The starting design is a 121-residue nanobody modeled against a SiaC family regulatory phosphoprotein domain-containing protein from Flavobacteriales. Structures and outcomes alike are computed, so read every change in binding as a prediction.

Target sequence: MKFHNLCIGTNGSFEVYQKITNLLGVNPNEEEGFEIWTYQVVTYEEDEYFDYINAFLNLLEPNFEKLKDLNIYQEDVTIWLFYEYEKQCSMSFNPQETKRLGESGVSLNIDCIKKEIYK

Starting nanobody: QVQLVESGGGLVQAGGSLRLSCAASGFTFKTIDMHWYRQAPGKEREWVAAITATDGTTHYADSVKGRFTISRDNAKNTVYLQMNSLKPEDTAVYYCNVYLLSRDRRMEAYWGQGTQVTVSA

The two are predicted to dock like this:
Amino acid sequence: MKFHNLCIGTNGSFEVYQKITNLLGVNPNEEEGFEIWTYQVVTYEEDEYFDYINAFLNLLEPNFEKLKDLNIYQEDVTIWLFYEYEKQCSMSFNPQETKRLGESGVSLNIDCIKKEIYK
Amino acid sequence: QVQLVESGGGLVQAGGSLRLSCAASGFTFKTIDMHWYRQAPGKEREWVAAITATDGTTHYADSVKGRFTISRDNAKNTVYLQMNSLKPEDTAVYYCNVYLLSRDRRMEAYWGQGTQVTVSA
């Protein structure tokens, strides 16, 4: 399965946390202490490919100026892929999304995690 | 603190049914996907089923499709696994599981203690 996370640091401000939710129009995942605003999309092996880079940039790009008004800068925003794989952790990035991501100033972090096998 | 407590396991004859429950606490249950795993004696732990938080979409391992049904009750912070047409091959410890984001923005897996299911021939 794949976890696609849009993460925004808030310095633990509940007010900022709520404003991000209202601004982006998507519901964040659970957060204790409101330090990280996280919007997560999980896909399973039978699901269609989710274009998380473009989907998350579609949320962010119209709102970068308003995020700055909340003291949220590109360095506070990270896109994560957590790829829990069985055999291979395979991914590809097309030139258009790579260029768009680079121009956004938002980081992409990737963890490839082999499915835990407990004895 | 995250806690997952499984119940409803037991001994059942082949062709029988059981319903497992997992009571969850320490996180916002209604926003998080929930999973069931199992581990048979001498085997690796394997994924069984998932239910999404967004719309309640369900996913199943091929070995249990059409026999098992995952469901959730957000008012009770509880996830269920209805197991029908049980086979001796379904004998395992069944675990409730959740993946939560840590403070360093990494996904961490949390597990209950498990509940034993034994299916006799």

Numbering runs sequentially along each chain, without an antibody scheme. The nanobody's CDR3 lies across the target's strands, contacting Met1, Phe3, Trp80, Phe82 and Glu84. CDR1 reaches target Glu30, both CDR1 and CDR2 meet target Tyr44, and the framework rests against target Ile117 to Lys119. Each variant adds mutations to the working design, the best so far.

## Variant 1: G26D, H35F

Following G26D and H35F, the target is predicted to be bound far more weakly. In CDR1, Gly26 has no steady contact, while His35 sits against target Met1 and Tyr44. The variant finds no reliable pose. Phenylalanine's larger, nonpolar ring may fit poorly, though replacing the flexible glycine could also matter.

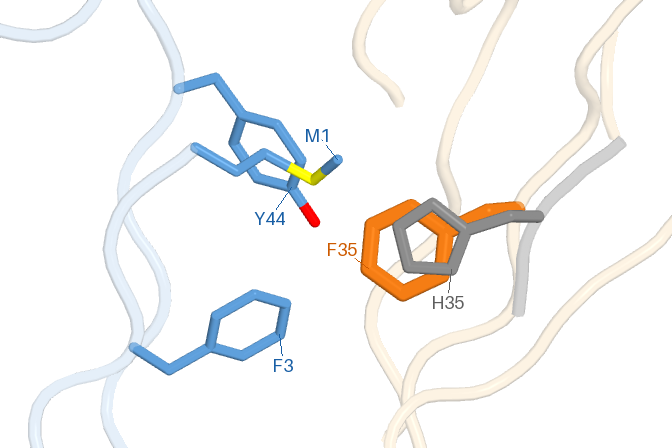
H35F near target Met1, Phe3 and Tyr44, with the old side chain gray, the new one orange and target residues blue. Each close-up shows one of several predicted models, with close polar atoms joined by dashes; the description keeps to bonds found in a majority of the models.

## Variant 2: I32H

The I32H variant's predicted affinity is higher than the starting design's. In CDR1, Ile32 grazes target Asn29, whereas histidine grazes Glu30, and binder Arg105 gains contact with target Cys7. A polar ring may suit this acidic loop, but such light contacts explain little. I32H enters the working design.

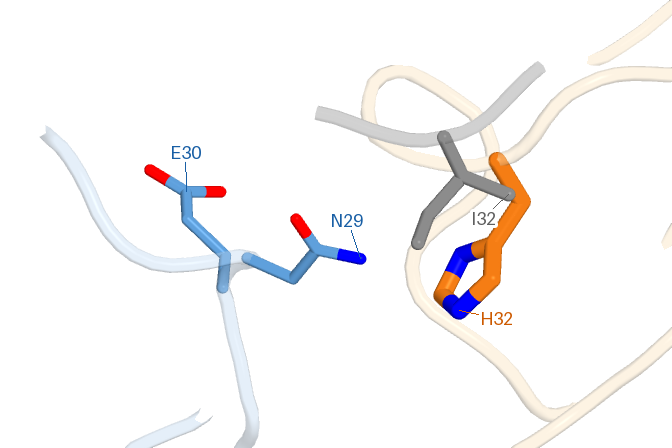
I32H beside target Asn29 and Glu30.

## Variant 3: A50T, R103K

The short version for A50T with R103K: likely much worse binding. Position 50 in CDR2 still leans on target Tyr44, and position 103 in CDR3 still brushes Ile36. Branched threonine might crowd the tyrosine, but the unchanged contacts leave the loss unexplained.

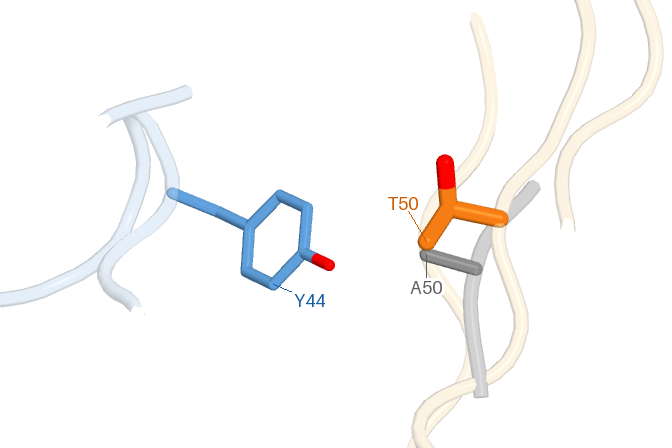
A50T beside target Tyr44.

## Variant 4: T58V, R103G, R106K

The computed effect of T58V, R103G and R106K is unfavorable. Positions 58 and 103 keep their faint contacts with target Glu46 and Ile36, respectively. In CDR3, Lys106 stays against target Trp80 but lacks arginine's salt bridge to Asp111. That may contribute, as may a loop loosened by glycine.

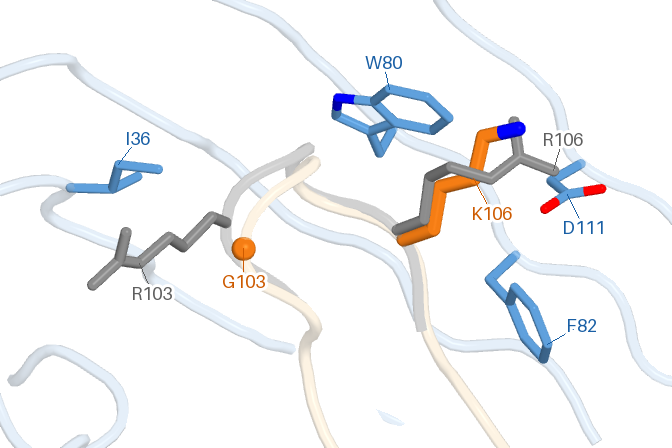
R106K and R103G with target Ile36, Trp80, Phe82 and Asp111.

## Variant 5: T31V, D33R, R106H

In the modeled complex, T31V, D33R and R106H sharply reduce affinity. No convincing pose remains. The mutations alter the residues that meet target Glu30 (Thr31), hydrogen-bond to Tyr44 (Asp33) and pair with Asp111 (Arg106). Long, positive arginine is a drastic substitute for aspartate, but the three effects cannot be separated.

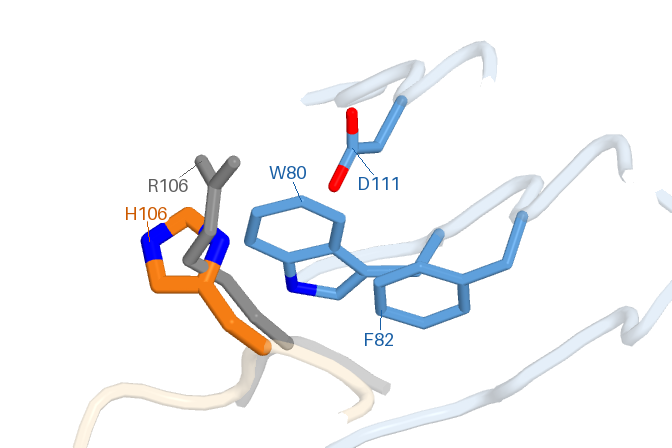
R106H near target Trp80, Phe82 and Asp111.

## Variant 6: R105D, R106W

Carrying R105D and R106W, the binder is predicted to be severely impaired. Arg105 lies along target Cys7, Ile36 and Trp80 and hydrogen-bonds to Thr78 and the Asp76 backbone; aspartate retains only Trp80. Trp106 gives up the salt bridge and merely skims target Phe82 and Asp111. A short carboxylate probably covers this largely nonpolar patch poorly.

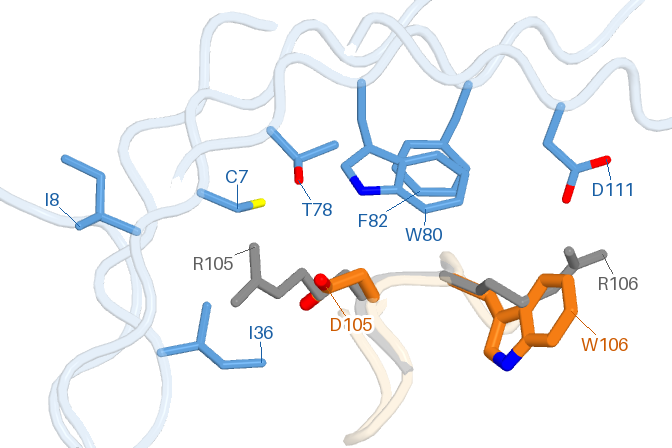
R105D and R106W with target Cys7, Ile36, Thr78, Trp80, Phe82 and Asp111.

## Variant 7: T31A, H35W

After T31A and H35W, expect much weaker binding. The model cannot settle on a pose. Alanine shortens the side chain facing target Glu30, while tryptophan replaces a histidine that contacts target Met1 and hydrogen-bonds to Tyr44. As in variant 1, a larger ring at position 35 may not fit.

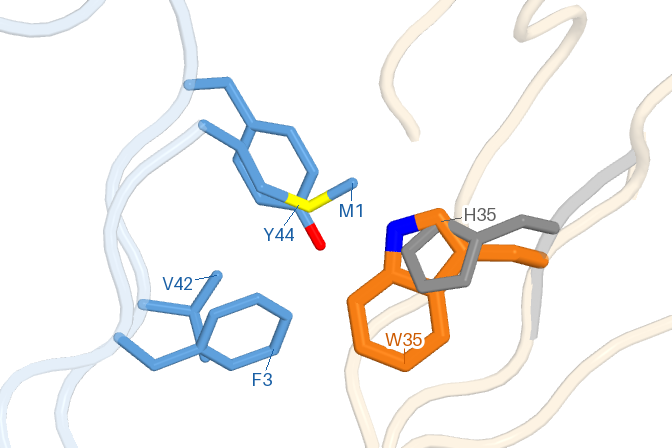
H35W among target Met1, Phe3, Val42 and Tyr44.

## Variant 8: T31S, Y99S

With T31S and Y99S, modeled affinity is far below the working design's. Tyr99 in CDR3 covers target Met1 and Phe3 and hydrogen-bonds to Glu84, and the variant has no dependable pose. Losing that ring seems more disruptive than trimming a methyl from Thr31, beside target Glu30.

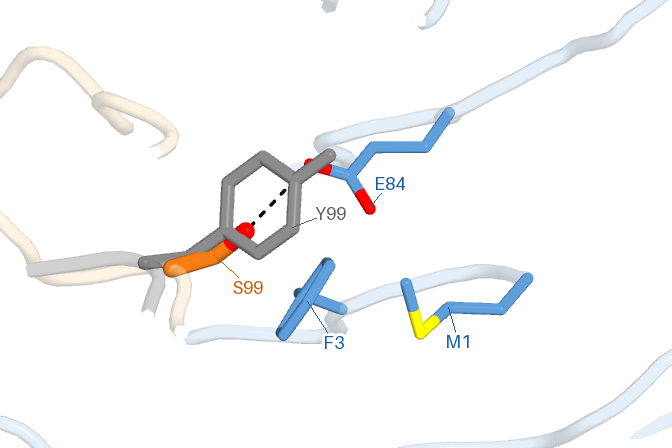
Y99S near target Met1, Phe3 and Glu84.

## Variant 9: H59L

For H59L, the forecast is much worse binding. His59 in CDR2 rests against target Tyr44 and Glu46 and hydrogen-bonds to the latter. Leucine keeps only Tyr44, and binder Arg105 loses target Cys7. This lone mutation suggests that the acidic loop favors a polar partner.

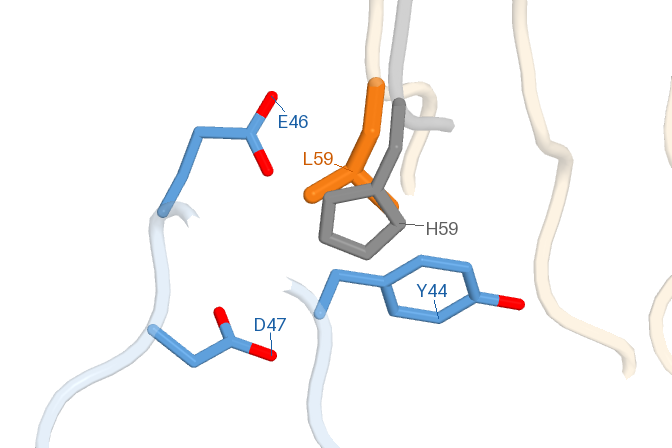
H59L beside target Tyr44, Glu46 and Asp47.

## Variant 10: D33N, R105M

The predicted effect of D33N and R105M is favorable. Asn33 preserves the hydrogen bond to target Tyr44 and adds contact with Val42. Met105 keeps target Cys7 and Trp80, giving up Ile36 and arginine's hydrogen bonds. Elsewhere, the binder's Tyr37, Leu101 and Arg106 lose target Glu84, Thr38 and Asp111, respectively, so that salt bridge appears dispensable.

Neutral side chains may cost less to bury against these nonpolar neighbors, though neither mutation is tested alone. Both join the working design.

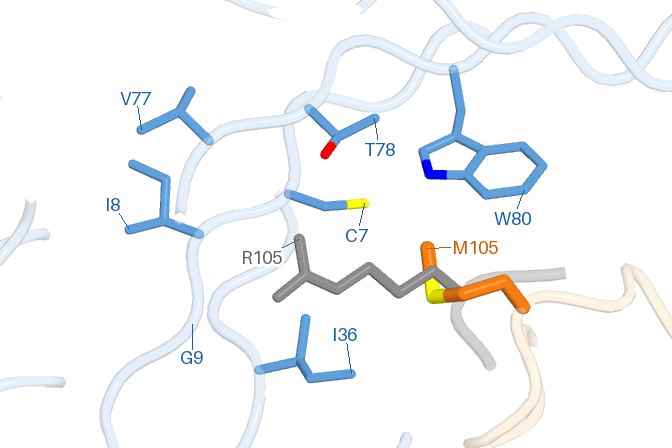
R105M with target Cys7, Ile36, Thr78 and Trp80.

## Variant 11: N33L, R103N

Together, N33L and R103N are modeled as affinity-reducing. Leu33 retains target Val42 but cannot hydrogen-bond to Tyr44, and Asn103 forfeits a salt bridge to target Glu35. Binder His59 and Leu101 also lose target Glu46 and Phe82. These losses seemingly outweigh new hydrogen bonds from binder Thr31 and Tyr37.

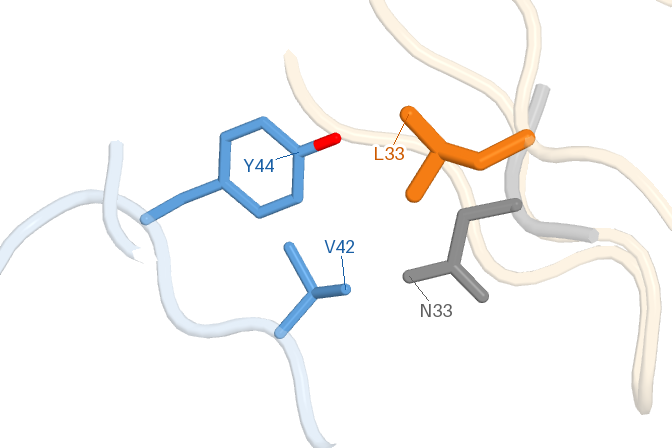
N33L beside target Val42 and Tyr44.

## Variant 12: Y99F, L100I

Bearing Y99F and L100I, the binder is essentially unchanged in predicted binding. Phe99 still covers target Met1 and Phe3 without bonding to Glu84, and position 100 has no steady contact either way. The ring appears to matter more than its hydroxyl. The working design stays as it is.

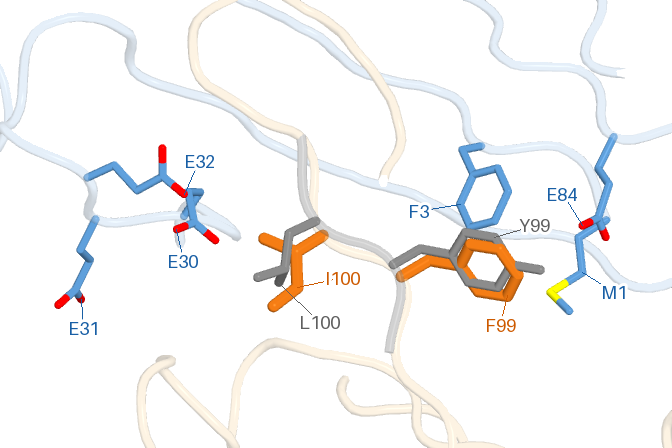
Y99F and L100I with target Met1, Phe3, Glu30 to Glu32, and Glu84.

## Variant 13: L101D, S102L, R103Y

Following L101D, S102L and R103Y, the target is expected to be held far less well. No trustworthy pose emerges. Ser102 has no lasting contact, but Leu101 lies against target Phe82 and Arg103 pairs with Glu35. Putting charge on the nonpolar contact and removing it from the ionic one plausibly disrupts CDR3.

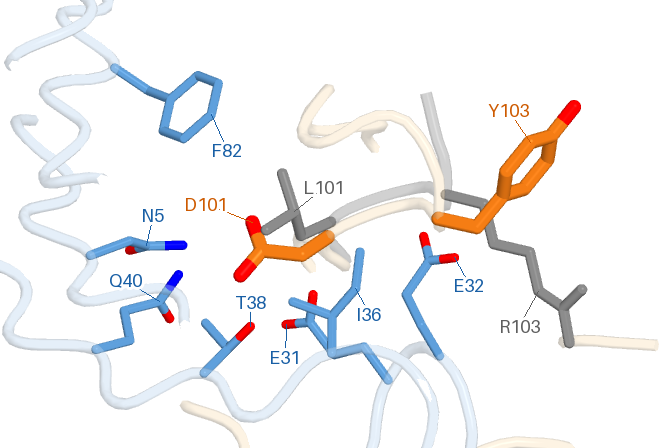
L101D and R103Y, laid onto the earlier design's pose, near target Glu31, Ile36, Thr38 and Phe82.

## Variant 14: T31S, T54G, Y99W

With T31S, T54G and Y99W, computed affinity is about the same. Trp99 keeps target Met1 and Phe3, trading Glu84 for Ile113 and Tyr118. Ser31 shifts from target Asn29 to a hydrogen bond with Glu30, and position 54 stays clear of the target. Other contacts reshuffle, bringing binder Glu44 near the like-charged target Glu116.

Serine's tolerance here points toward Y99S as the problem in variant 8. Nothing is carried forward.

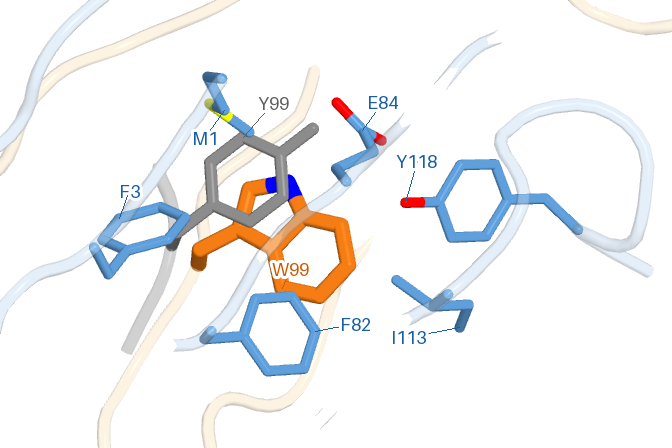
Y99W with target Met1, Phe3, Glu84, Ile113 and Tyr118.

## Variant 15: Y99E, L100F

In brief, Y99E with L100F likely binds much worse. Glu99 abandons target Met1 and Phe3 and places a negative charge near Glu84, while Phe100 makes no steady contact. Lost aromatic packing and repulsion probably outweigh binder Met107's new contact with target Ile113.

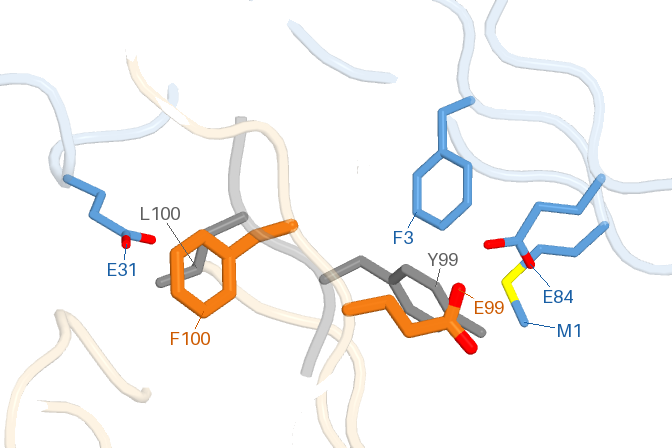
Y99E and L100F with target Met1, Phe3, Glu31 and Glu84.

## Variant 16: T54N, D55G, H59Y

T54N, D55G and H59Y have a favorable predicted effect. Tyr59 keeps target Tyr44 and Glu46 and extends to Asp47, which replaces Glu46 as its hydrogen-bond partner. Framework Gln39 also bonds to the backbone of target Tyr118. Positions 54 and 55 make no steady contact, so tyrosine's reach is a plausible cause, though they could reshape CDR2. All three enter the working design.

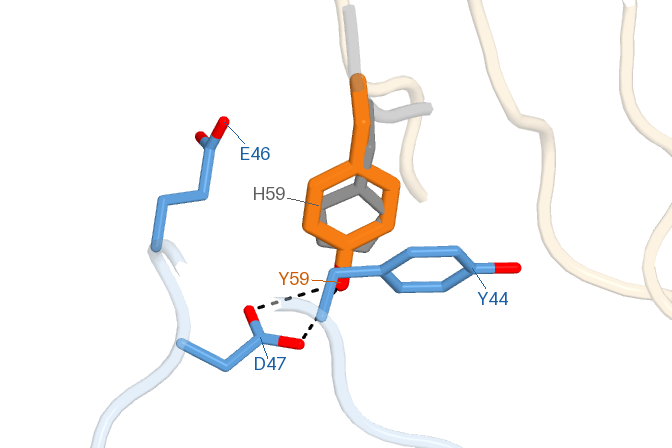
H59Y beside target Tyr44, Glu46 and Asp47.

## Variant 17: H35W, Y59F, R103F

In the model, H35W, Y59F and R103F greatly reduce affinity. The binder has no stable placement. Phe59 lacks the hydroxyl for target Asp47, Phe103 removes a charge near Glu35, and Trp35 again adds bulk beside Tyr44. Any of them could contribute.

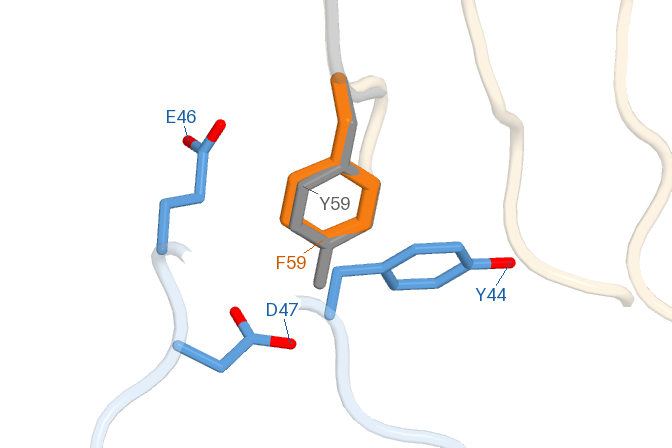
Y59F, laid onto the earlier design's pose, near target Tyr44, Glu46 and Asp47.

## Variant 18: Y59M, L101R

Carrying Y59M and L101R, the binder is heavily impaired in computed binding. Again the pose is uncertain. Methionine cannot reproduce tyrosine's hydrogen bond to target Asp47, and arginine brings charge to leucine's nonpolar contact with target Phe82. Both echo earlier losses at these positions.

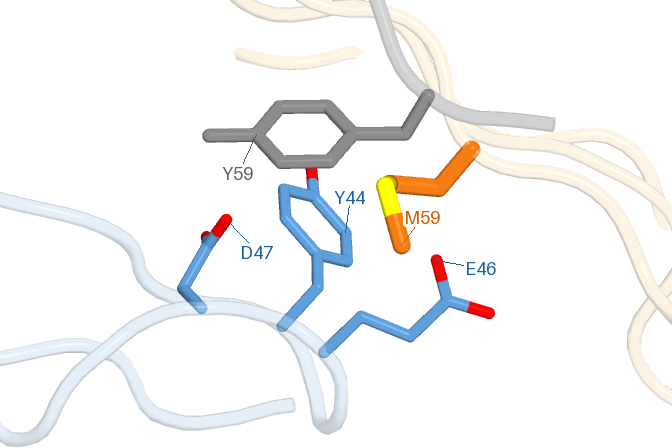
Y59M near target Tyr44, Glu46 and Asp47.

## Variant 19: H35W, L101F, M105F

After H35W, L101F and M105F, predicted binding is far weaker. No credible pose is found. Rigid rings may overfill the spaces that Leu101 occupies beside target Phe82 and Met105 beside Cys7 and Trp80. However, every variant containing H35W loses its pose, so the phenylalanines cannot be judged separately.

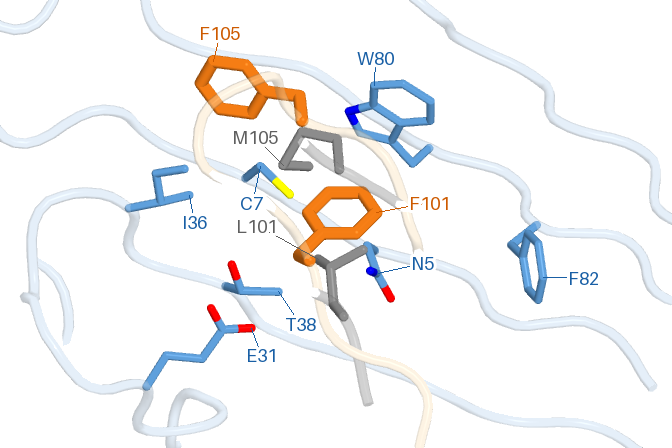
L101F and M105F with target Cys7, Thr38, Trp80 and Phe82.

## The resulting design

Variant 16 is the best overall, combining I32H, D33N, T54N, D55G, H59Y and R105M. Its modeled interface is confident, and it is predicted to bind far better than the starting design.

Final nanobody: QVQLVESGGGLVQAGGSLRLSCAASGFTFKTHNMHWYRQAPGKEREWVAAITANGGTTYYADSVKGRFTISRDNAKNTVYLQMNSLKPEDTAVYYCNVYLLSRDMRMEAYWGQGTQVTVSA

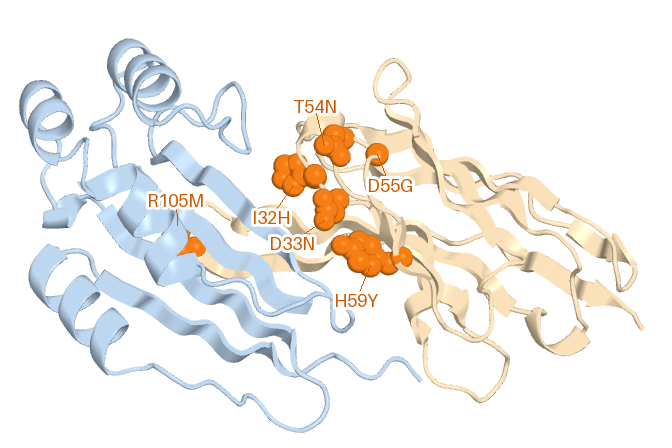
The final complex, with the target pale blue, the binder pale orange and side chains changed from the start as orange spheres.

Across the target's strands, the predictions favor nonpolar coverage: an aromatic ring at binder position 99 over Met1 and Phe3, Leu101 and Met107 against Phe82, and flexible Met105 against Cys7 and Trp80. Around target Tyr44, they favor small Ala50, compact hydrogen-bonding Asn33 and His35, and a polar ring at 59, with tyrosine reaching target Asp47. His32 suits target Glu30, arginine remains the preferred residue at 103 near Glu35, and the framework's Gln39, Arg45 and Trp111 hold target Tyr118.

The predictions disfavor larger rings at binder position 35, nonpolar residues at 59, small or acidic ones at 99, charge at 101 and aspartate at 105. Most of these lessons come from combined mutations, so they remain inferences, best supported where several variants agree.